# Binding a leucine patch on a DUF5615 family PIN-like protein

An oily surface ringed by charges poses a double problem: a binder must cover the hydrocarbon without stranding polar groups away from water. This site, on a DUF5615 family PIN-like protein from Rubrivirga, combined helical leucines, acidic side chains and an exposed loop. Every structure and binding outcome described here was computed, and none was measured.

Target sequence: MRLLADENVSLLSILLLRDRGLDVVSVLETHPGLDDPDVIRLARRLGRALITFDSDIGERIFKDGDPPPPSVIYLRFIQSDAEETARVVLQLLALDGVRVGESYVTYRNGRVRHQPLPPSTAPE

Starting binder, a 65-residue minibinder: GKRYFKITERVLRKFKRLYEVEMEVLSEEELPDGSILIYAKLRIRLPYGRIHEMYVKVEKERRRQ

Folding the sequences together gives this model.
């Protein structure tokens, strides 16, 4: 499973995910300061599911038409425990929607919602 | 208002092996069960000379002390 973690995802949580054998690239480590359109473009270019706490990612994909990455994992909670964040990501990765790609997955208050990502209108 | 990320001592040790980290202990709090919470600031060296700072609350495991 190949992932891109947005800049606001704690390095501590990323360590725990990597410790479980996941291939996670951190925007904080590799491309600090990327804005939302460039983060979305990077995730798409690398073929990585994007993990984010930022609601603006969804707005750019669904409202503004930014070409989506293979999947988005939107975490809607306050990040305060690295183990909790990692556990939630692992739980979501077990869902078919994230595994088969092209899904926008939202986690909030123990509930999971899936939305199909729009088809890309841009080549590549 | 600093936001402290909760971690265990075990996770912190793993983190220190993978990253170049300086840790500044800010305070300690003894809990009623005798365990210790350490409040600290981490300074993590990232590529190209960047320093990332974060605040952590470290739960020490008290099994042997």
């Amino acid at each position: 499973m190949r992932l891109l973690a947005d800049e606001n995802v704690s390095l501590l949580s990323i360590l725990l995910l990597r410790d479980r054998g996941l291939d996670v690239v951190s925007v904080l480590e590799t491309h600090p300061g990327l804005d939302d359109p460039d983060v979305i473009r990077l995730a798409r270019r690398l073929g990585r599911a994007l993990i984010t706490f930022d609601s603006d990612i969804g707005e750019r994909i669904f409202k503004d038409g930014d070409p989506p990455p293979p999947s988005v994992i939107y975490l809607r909670f306050i990040q305060s425990d690295a183990e909790e964040t990692a556990r939630v990501v692992l739980q979501l990765l077990a869902l078919d929607g994230v595994r088969v790609g092209e899904s926008y997955v939202t986690y909030r208050n123990g509930r999971v919602r899936h939305q199909p990502l729009p088809p890309s209108t841009a080549p590549e | 208002g600093k936001r402290y990320f909760k971690i265990t001592e075990r996770v912190l040790r793993k983190f220190k092996r993978l990253y170049e980290v300086e840790m500044e202990v800010l305070s300690e709090e003894e809990l009623p069960d005798g365990s210790i919470l350490i409040y600290a600031k981490l300074r993590i060296r990232l590529p190209y000379g960047r320093i990332h700072e974060m605040y952590v609350k470290v739960e020490k495991e008290r099994r042997r002390q």

Each variant was made by editing the best design so far and was compared with it.

## The third strand and the loops

The first variant combined H52M and M54L in the binder's third strand, where H52 had rested on target L28 and M54 on target L12. Predicted binding suffered, and the starting design stayed. The variant could not be placed reliably, so why these hydrophobic replacements fared badly was unclear.

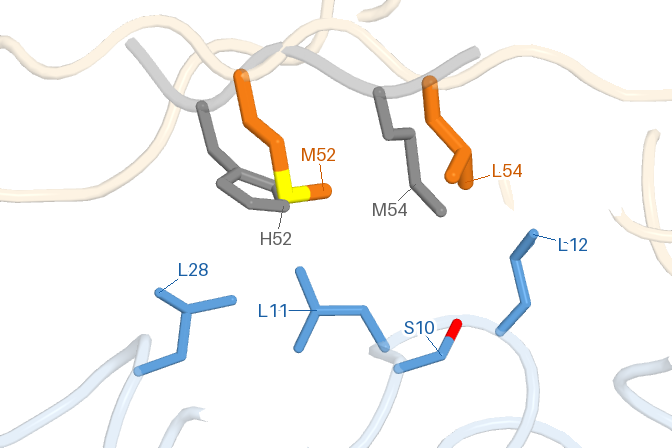
H52M and M54L beside target S10, L11, L12 and L28, with old side chains gray, new ones orange and target residues blue. Each close-up shows one of several predicted models, with close polar atoms joined by dashes; the text goes by what most predictions agree on, which may be fewer bonds.

R3N, I7K and Y19F altered three loop residues: R3 had touched target I78, I7 had met target L12, and Y19 had hydrogen-bonded to target E29. After these edits, the binder was predicted to hold on far more loosely, and they were dropped. No dependable structure emerged. Putting a charge beside leucine and removing tyrosine's hydroxyl were both plausible costs.

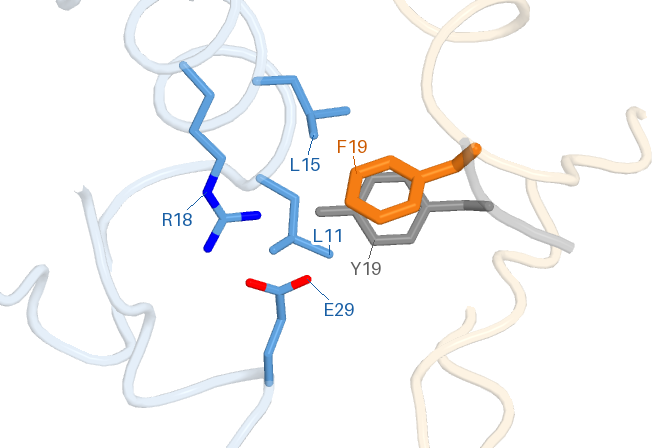
Y19F with target L11, L15, R18 and E29.

R3Y came with R50N. Besides R3's contact with target I78, this involved R50's hydrogen bonds to the backbone of target L28 and E29 and its contact with P32. The variant engaged the target less strongly in the prediction and was discarded. Its position was uncertain, though asparagine may have been too short to reach P32.

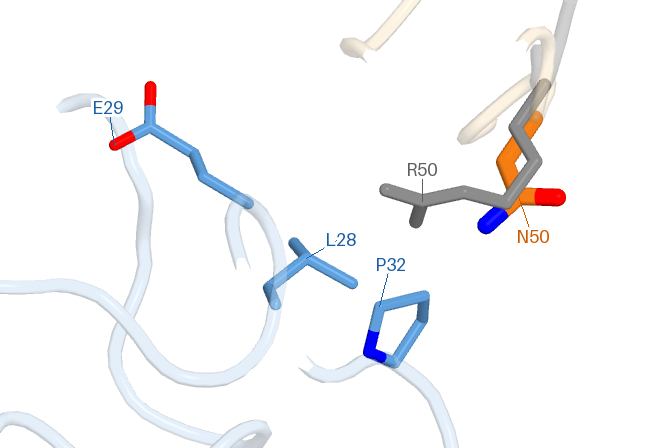
R50N with target L28, E29 and P32.

## The N-terminal loop and the helix

F5L and V11T replaced a loop phenylalanine lying against target S10 and Q79, and a helix valine against target L16. The predicted affinity came out far ahead, making this the best design so far. Binder L5 nestled among target L12, Q79, S80, D81 and A82. Binder T11 kept the L16 contact and hydrogen-bonded to target E83, as did the unedited T8. Leucine probably fitted the loop better, while threonine added a hydroxyl to valine's shape, but their contributions could not be separated.

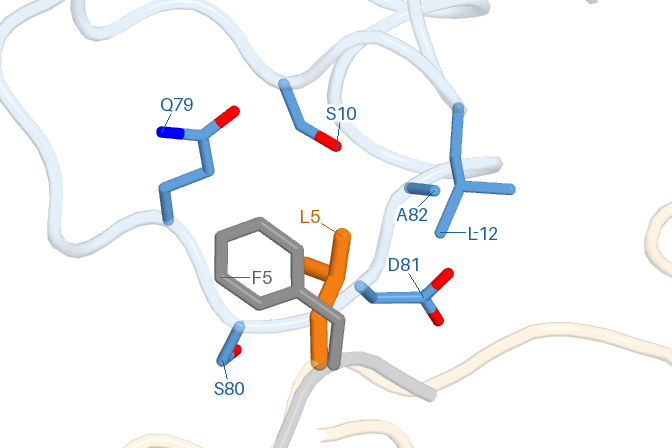
F5L with target S10, L12, Q79, S80, D81 and A82.

F15I and L46F came next. Binder F15 had spanned target L11, L12 and L15, while L46, in the second strand, had covered target L28. In comparison to the best design so far, the variant showed a large loss of predicted affinity and was set aside. Without a trustworthy structure, one could only suspect that shape mattered, since both positions stayed hydrophobic.

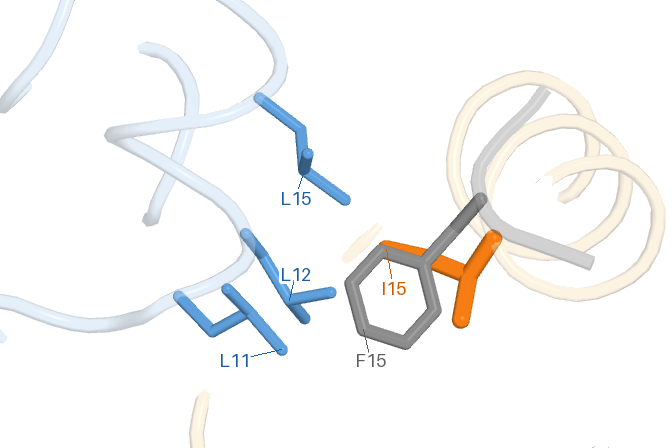
F15I with target L11, L12 and L15.

T11V and F15H changed the threonine that met target L16 and E83, and the ring over the three target leucines. Modelled binding suffered badly, so neither edit was kept. Binder V11 touched target L12 and L16 but lost the E83 hydrogen bond. Binder H15 still reached all three leucines, although a smaller, polar ring probably made a poorer cover.

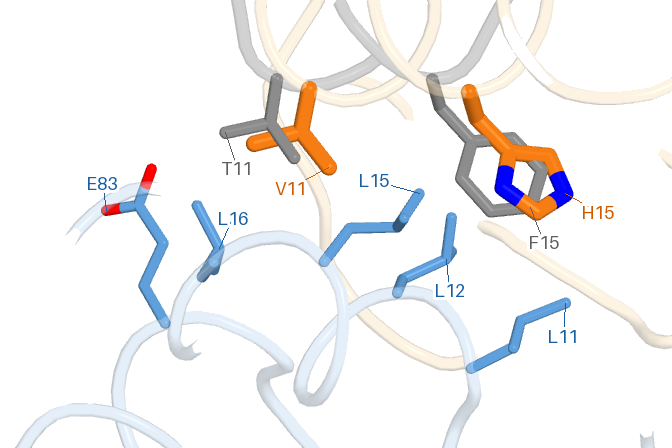
T11V and F15H with target L11, L12, L15, L16 and E83.

F15W, with R50N, enlarged that leucine-covering ring and shortened the side chain reaching target L28, E29 and P32. The binder was then expected to hold on far more loosely, and the pair was dropped. Its placement was unresolved; tryptophan may have been too bulky, but R50N could also have contributed.

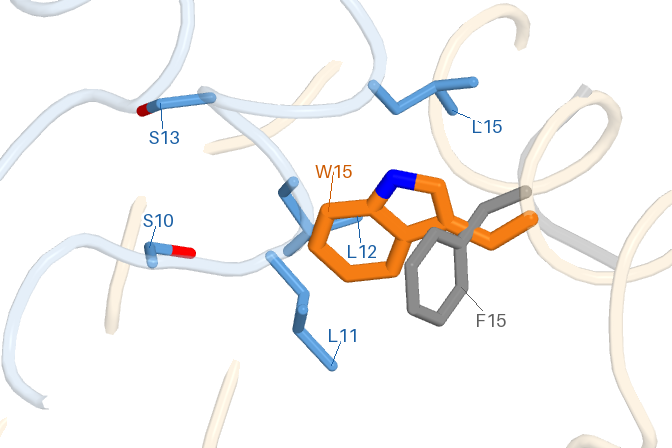
F15W, laid onto the earlier design's pose, with target S10, L11, L12, S13 and L15.

## The strands and the acidic rim

Y19T, L46M, R50W and M54Y arrived together. Binder Y19 had hydrogen-bonded to target R18 and E29, L46 had met target L28, R50 had reached L28, E29 and P32, and M54 had touched L12. The variant was predicted to engage less strongly and was not retained. Binder T19 only grazed target L15, and W50 only grazed L28. Binder M46 met target L11, L28 and E29, while Y54 lay against S10, L11 and L12 and hydrogen-bonded to L11's backbone. These gains apparently did not repay the losses, which included binder F15's contact with target L11.

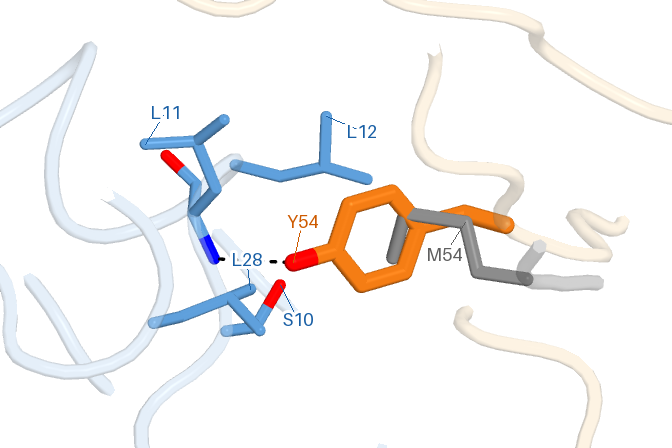
M54Y with target S10, L11, L12 and L28.

T8R, H52Y and M54Q changed the binder residues meeting target E83, L28 and L12, respectively. The computed affinity came out ahead, and all three were carried forward. Binder R8 formed a salt bridge with target E83, Y52 stayed on L28, and Q54 only brushed S10 and L12. The charge pairing may have helped, although binder T11 lost its bond to E83 and L18 slipped off target L15.

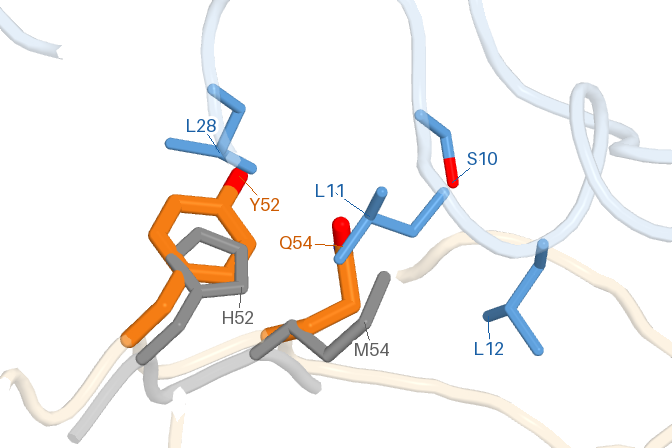
M54Q and H52Y with target S10, L11, L12 and L28.

I7V and R50Y altered the isoleucine on target L12 and the arginine that by then touched only target P32. The binder showed a gain in predicted affinity and became the best design so far. Binder V7 and Y50 kept the same partners, so the contacts did not explain the gain. Aromatic rings often stack well on proline, though tryptophan at this position had missed P32.

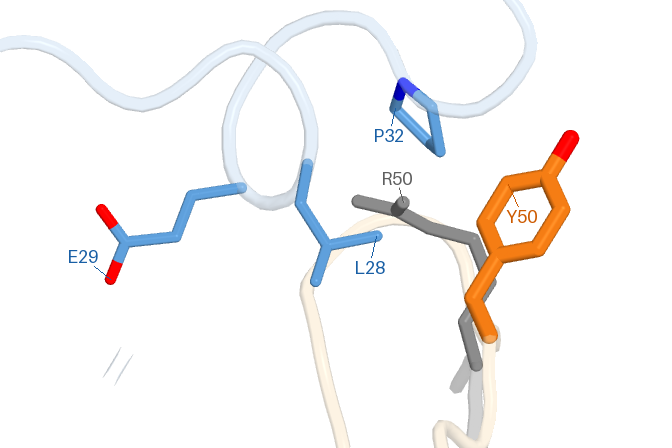
R50Y with target L28, E29 and P32.

R8S, E30P, Y48T and Y52H followed. Binder R8 had paired with target E83, E30 had no steady partner, Y48 had skimmed target T30, and Y52 had covered L28. Predicted binding improved, and all four were adopted. Binder S8 hydrogen-bonded to target E83 through both backbone and side chain. Binder P30 stayed clear, T48 skimmed target E29, T30 and P32, and H52 kept L28. Elsewhere, binder T11 regained target E83, V7 reached A82 and I44 reached L11, while K6 lost its salt bridge to D81. Serine may have let the loop settle closer, though no edit was isolated.

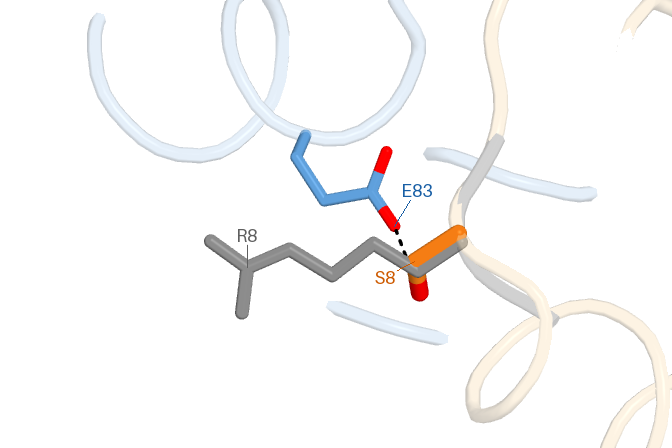
R8S with target E83.

S8D and K14R replaced that serine bonded to target E83 and a helix lysine that touched target L15 and formed a salt bridge with D19. The binder was predicted to hold on about as tightly, so the best design so far stayed. Binder R14 preserved lysine's contacts, but D8 put a like charge near target E83, and the T11–E83 and V7–A82 contacts disappeared. Binder L18 regained target L15, perhaps offsetting some of this.

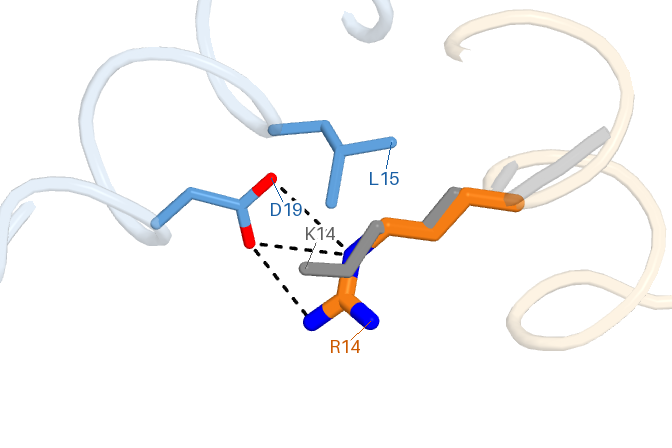
K14R with target L15 and D19.

## The leucine patch and its borders

F15L and L46I changed the ring over target L11, L12 and L15 and the leucine against target L28 and E29. The variant engaged the target less strongly in the model and was left behind. The new leucine kept all three partners, but I46 lost target L28. Other contacts shifted both ways, including loss of binder S8's backbone bond to target E83. Thinner coverage of the target's leucines was a possible cause.

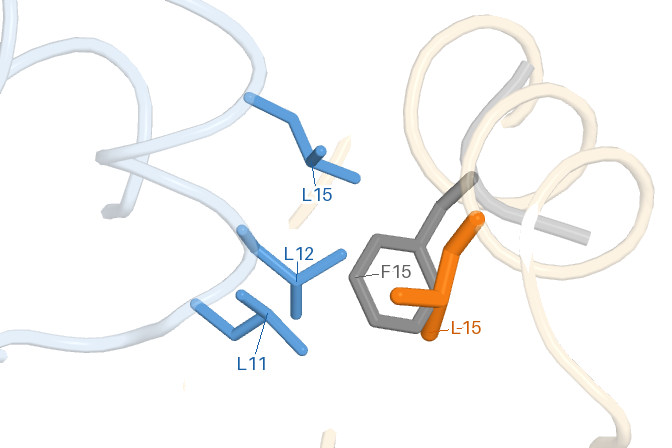
F15L with target L11, L12 and L15.

R3F and V7R replaced the arginine on target I78 and the valine against target L12 and A82. The predicted affinity came out far behind, and both were dropped. No reliable arrangement was found. As with lysine earlier, a long, charged side chain at binder position 7 probably suited these nonpolar neighbours poorly.

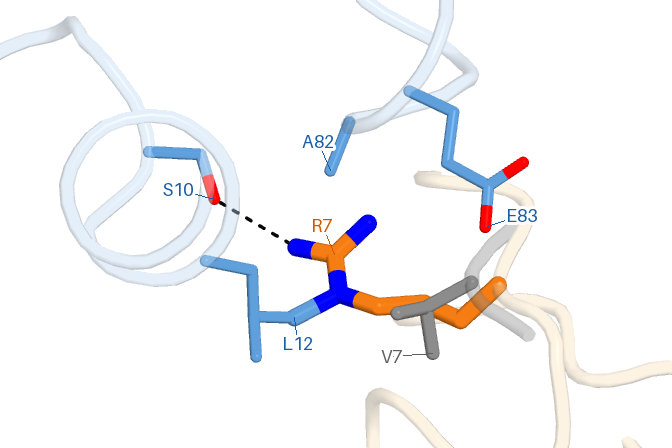
V7R with target S10, L12, A82 and E83.

K14L, F15W and Y19D altered the binder's salt bridge to target D19, its leucine cover, and its hydrogen bonds to target R18 and E29. This variant showed a large loss of expected affinity and was discarded. Binder L14 touched target D19 without pairing charges, W15 missed target L11, and D19 of the binder found no steady partner. Binder K6 recovered its salt bridge to target D81, but R3, V7 and S8 lost contacts, suggesting a broader disturbance.

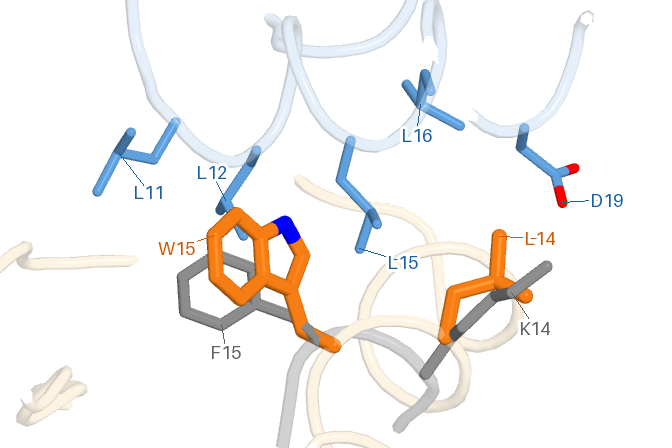
F15W and K14L with target L11, L12, L15, L16 and D19.

## The second strand and its neighbours

S8L, K14A, L42F and L46I were combined. Binder S8 had bonded to target E83, K14 had paired with D19, L42 had grazed L12, and L46 had met L28 and E29. Computed binding suffered heavily, and none was kept. The binder could not be positioned with confidence, but losing polar partners for two target acids was a plausible cost.

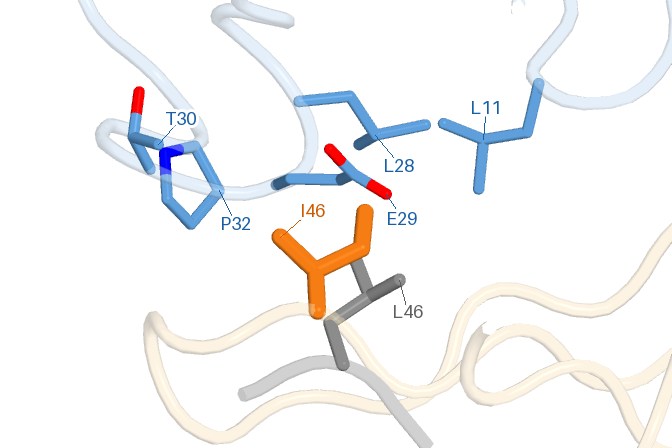
L46I, laid onto the earlier design's pose, with target L11, L28, E29, T30 and P32.

V7G, L18V, L46N and Q54H followed. Binder V7 had rested on target L12 and A82, and L46 on L28 and E29; L18 had brushed target L15, and Q54 had brushed S10 and L12. The predicted hold became far looser, and the edits were dropped. Binder G7 made no steady contact, V18 met target L15, and H54 skimmed L11 and L28. Binder N46 hydrogen-bonded to the backbone of target L28 and E29, but Y50 left L28 and R3 left I78. The new bonds apparently could not replace the lost nonpolar contact.

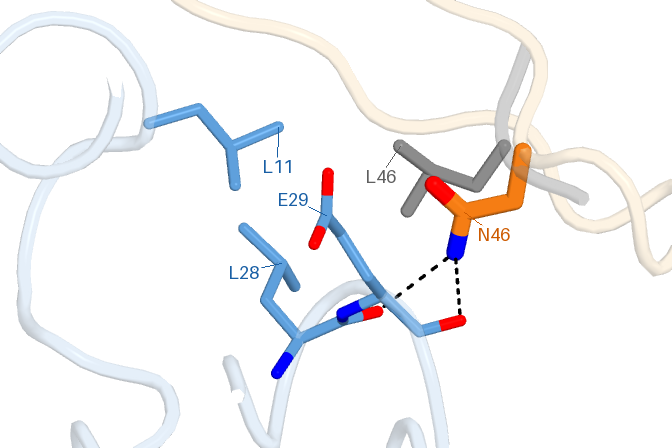
L46N with target L11, L28 and E29.

S8E, L46R and V56P changed the serine bonded to target E83, the leucine on target L28 and E29, and a valine just reaching target L12. The variant was predicted to engage far less strongly and was not adopted. Binder E8 brought a like charge near target E83, R46 kept only E29, and P56 still grazed L12. Binder Q54 gained a hydrogen bond to target S10, while I44 left L11 and Y50 left L28. Since aspartate at position 8 had been tolerated, uncovering these leucines or straining the strand with proline may have mattered more than repulsion.

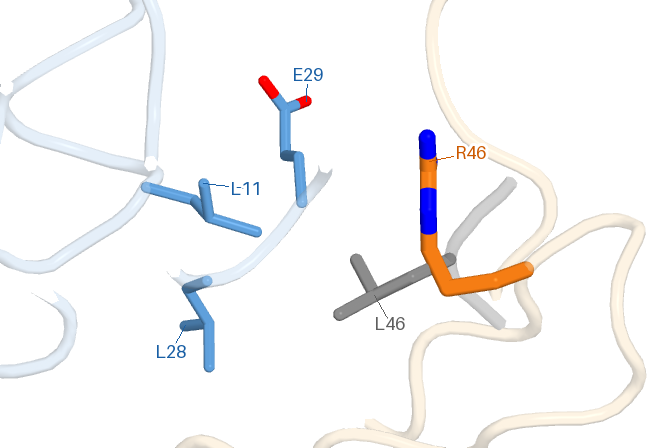
L46R with target L11, L28 and E29.

## What this target wants

The best design overall differed from the start by F5L, I7V, T8S, V11T, E30P, Y48T, R50Y and M54Q. It was predicted to bind far better, with a confidently modelled interface.

Final binder: GKRYLKVSERTLRKFKRLYEVEMEVLSEEPLPDGSILIYAKLRIRLPTGYIHEQYVKVEKERRRQ

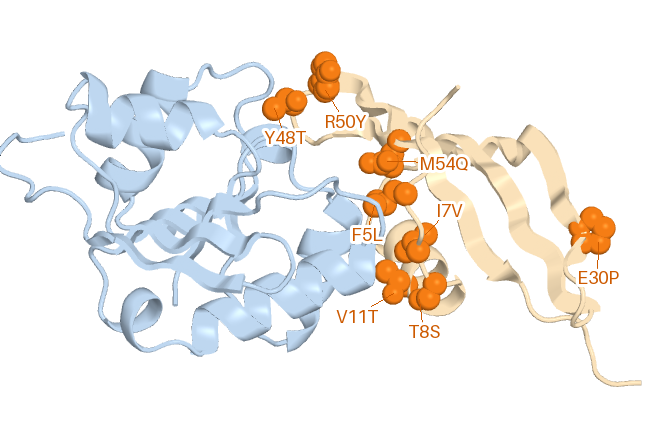
The final complex, with the target pale blue, the binder pale orange and side chains differing from the start as orange spheres.

The predictions favored well-fitted nonpolar side chains over the target's leucines: binder F15 across target L11, L12 and L15, L46 on L28, and I44 on L11. Binder Y50 and H52 added rings against target L28, with Y50 also covering P32. Compact L5 and V7 suited target L12 and A82, while binder K6 made backbone hydrogen bonds to S80 and A82, and R3 rested on I78.

At the rim, they favored small hydroxyl-bearing residues at binder positions 8 and 11 for target E83, a positive charge at 14 for D19, and tyrosine at 19 for R18 and E29.

They disfavored replacing binder R3, F15, Y19 or L46, putting a positive charge or glycine at 7, and removing the charge at 14. Because edits always came in groups, these preferences remain inferences, firmest where several different replacements pointed the same way.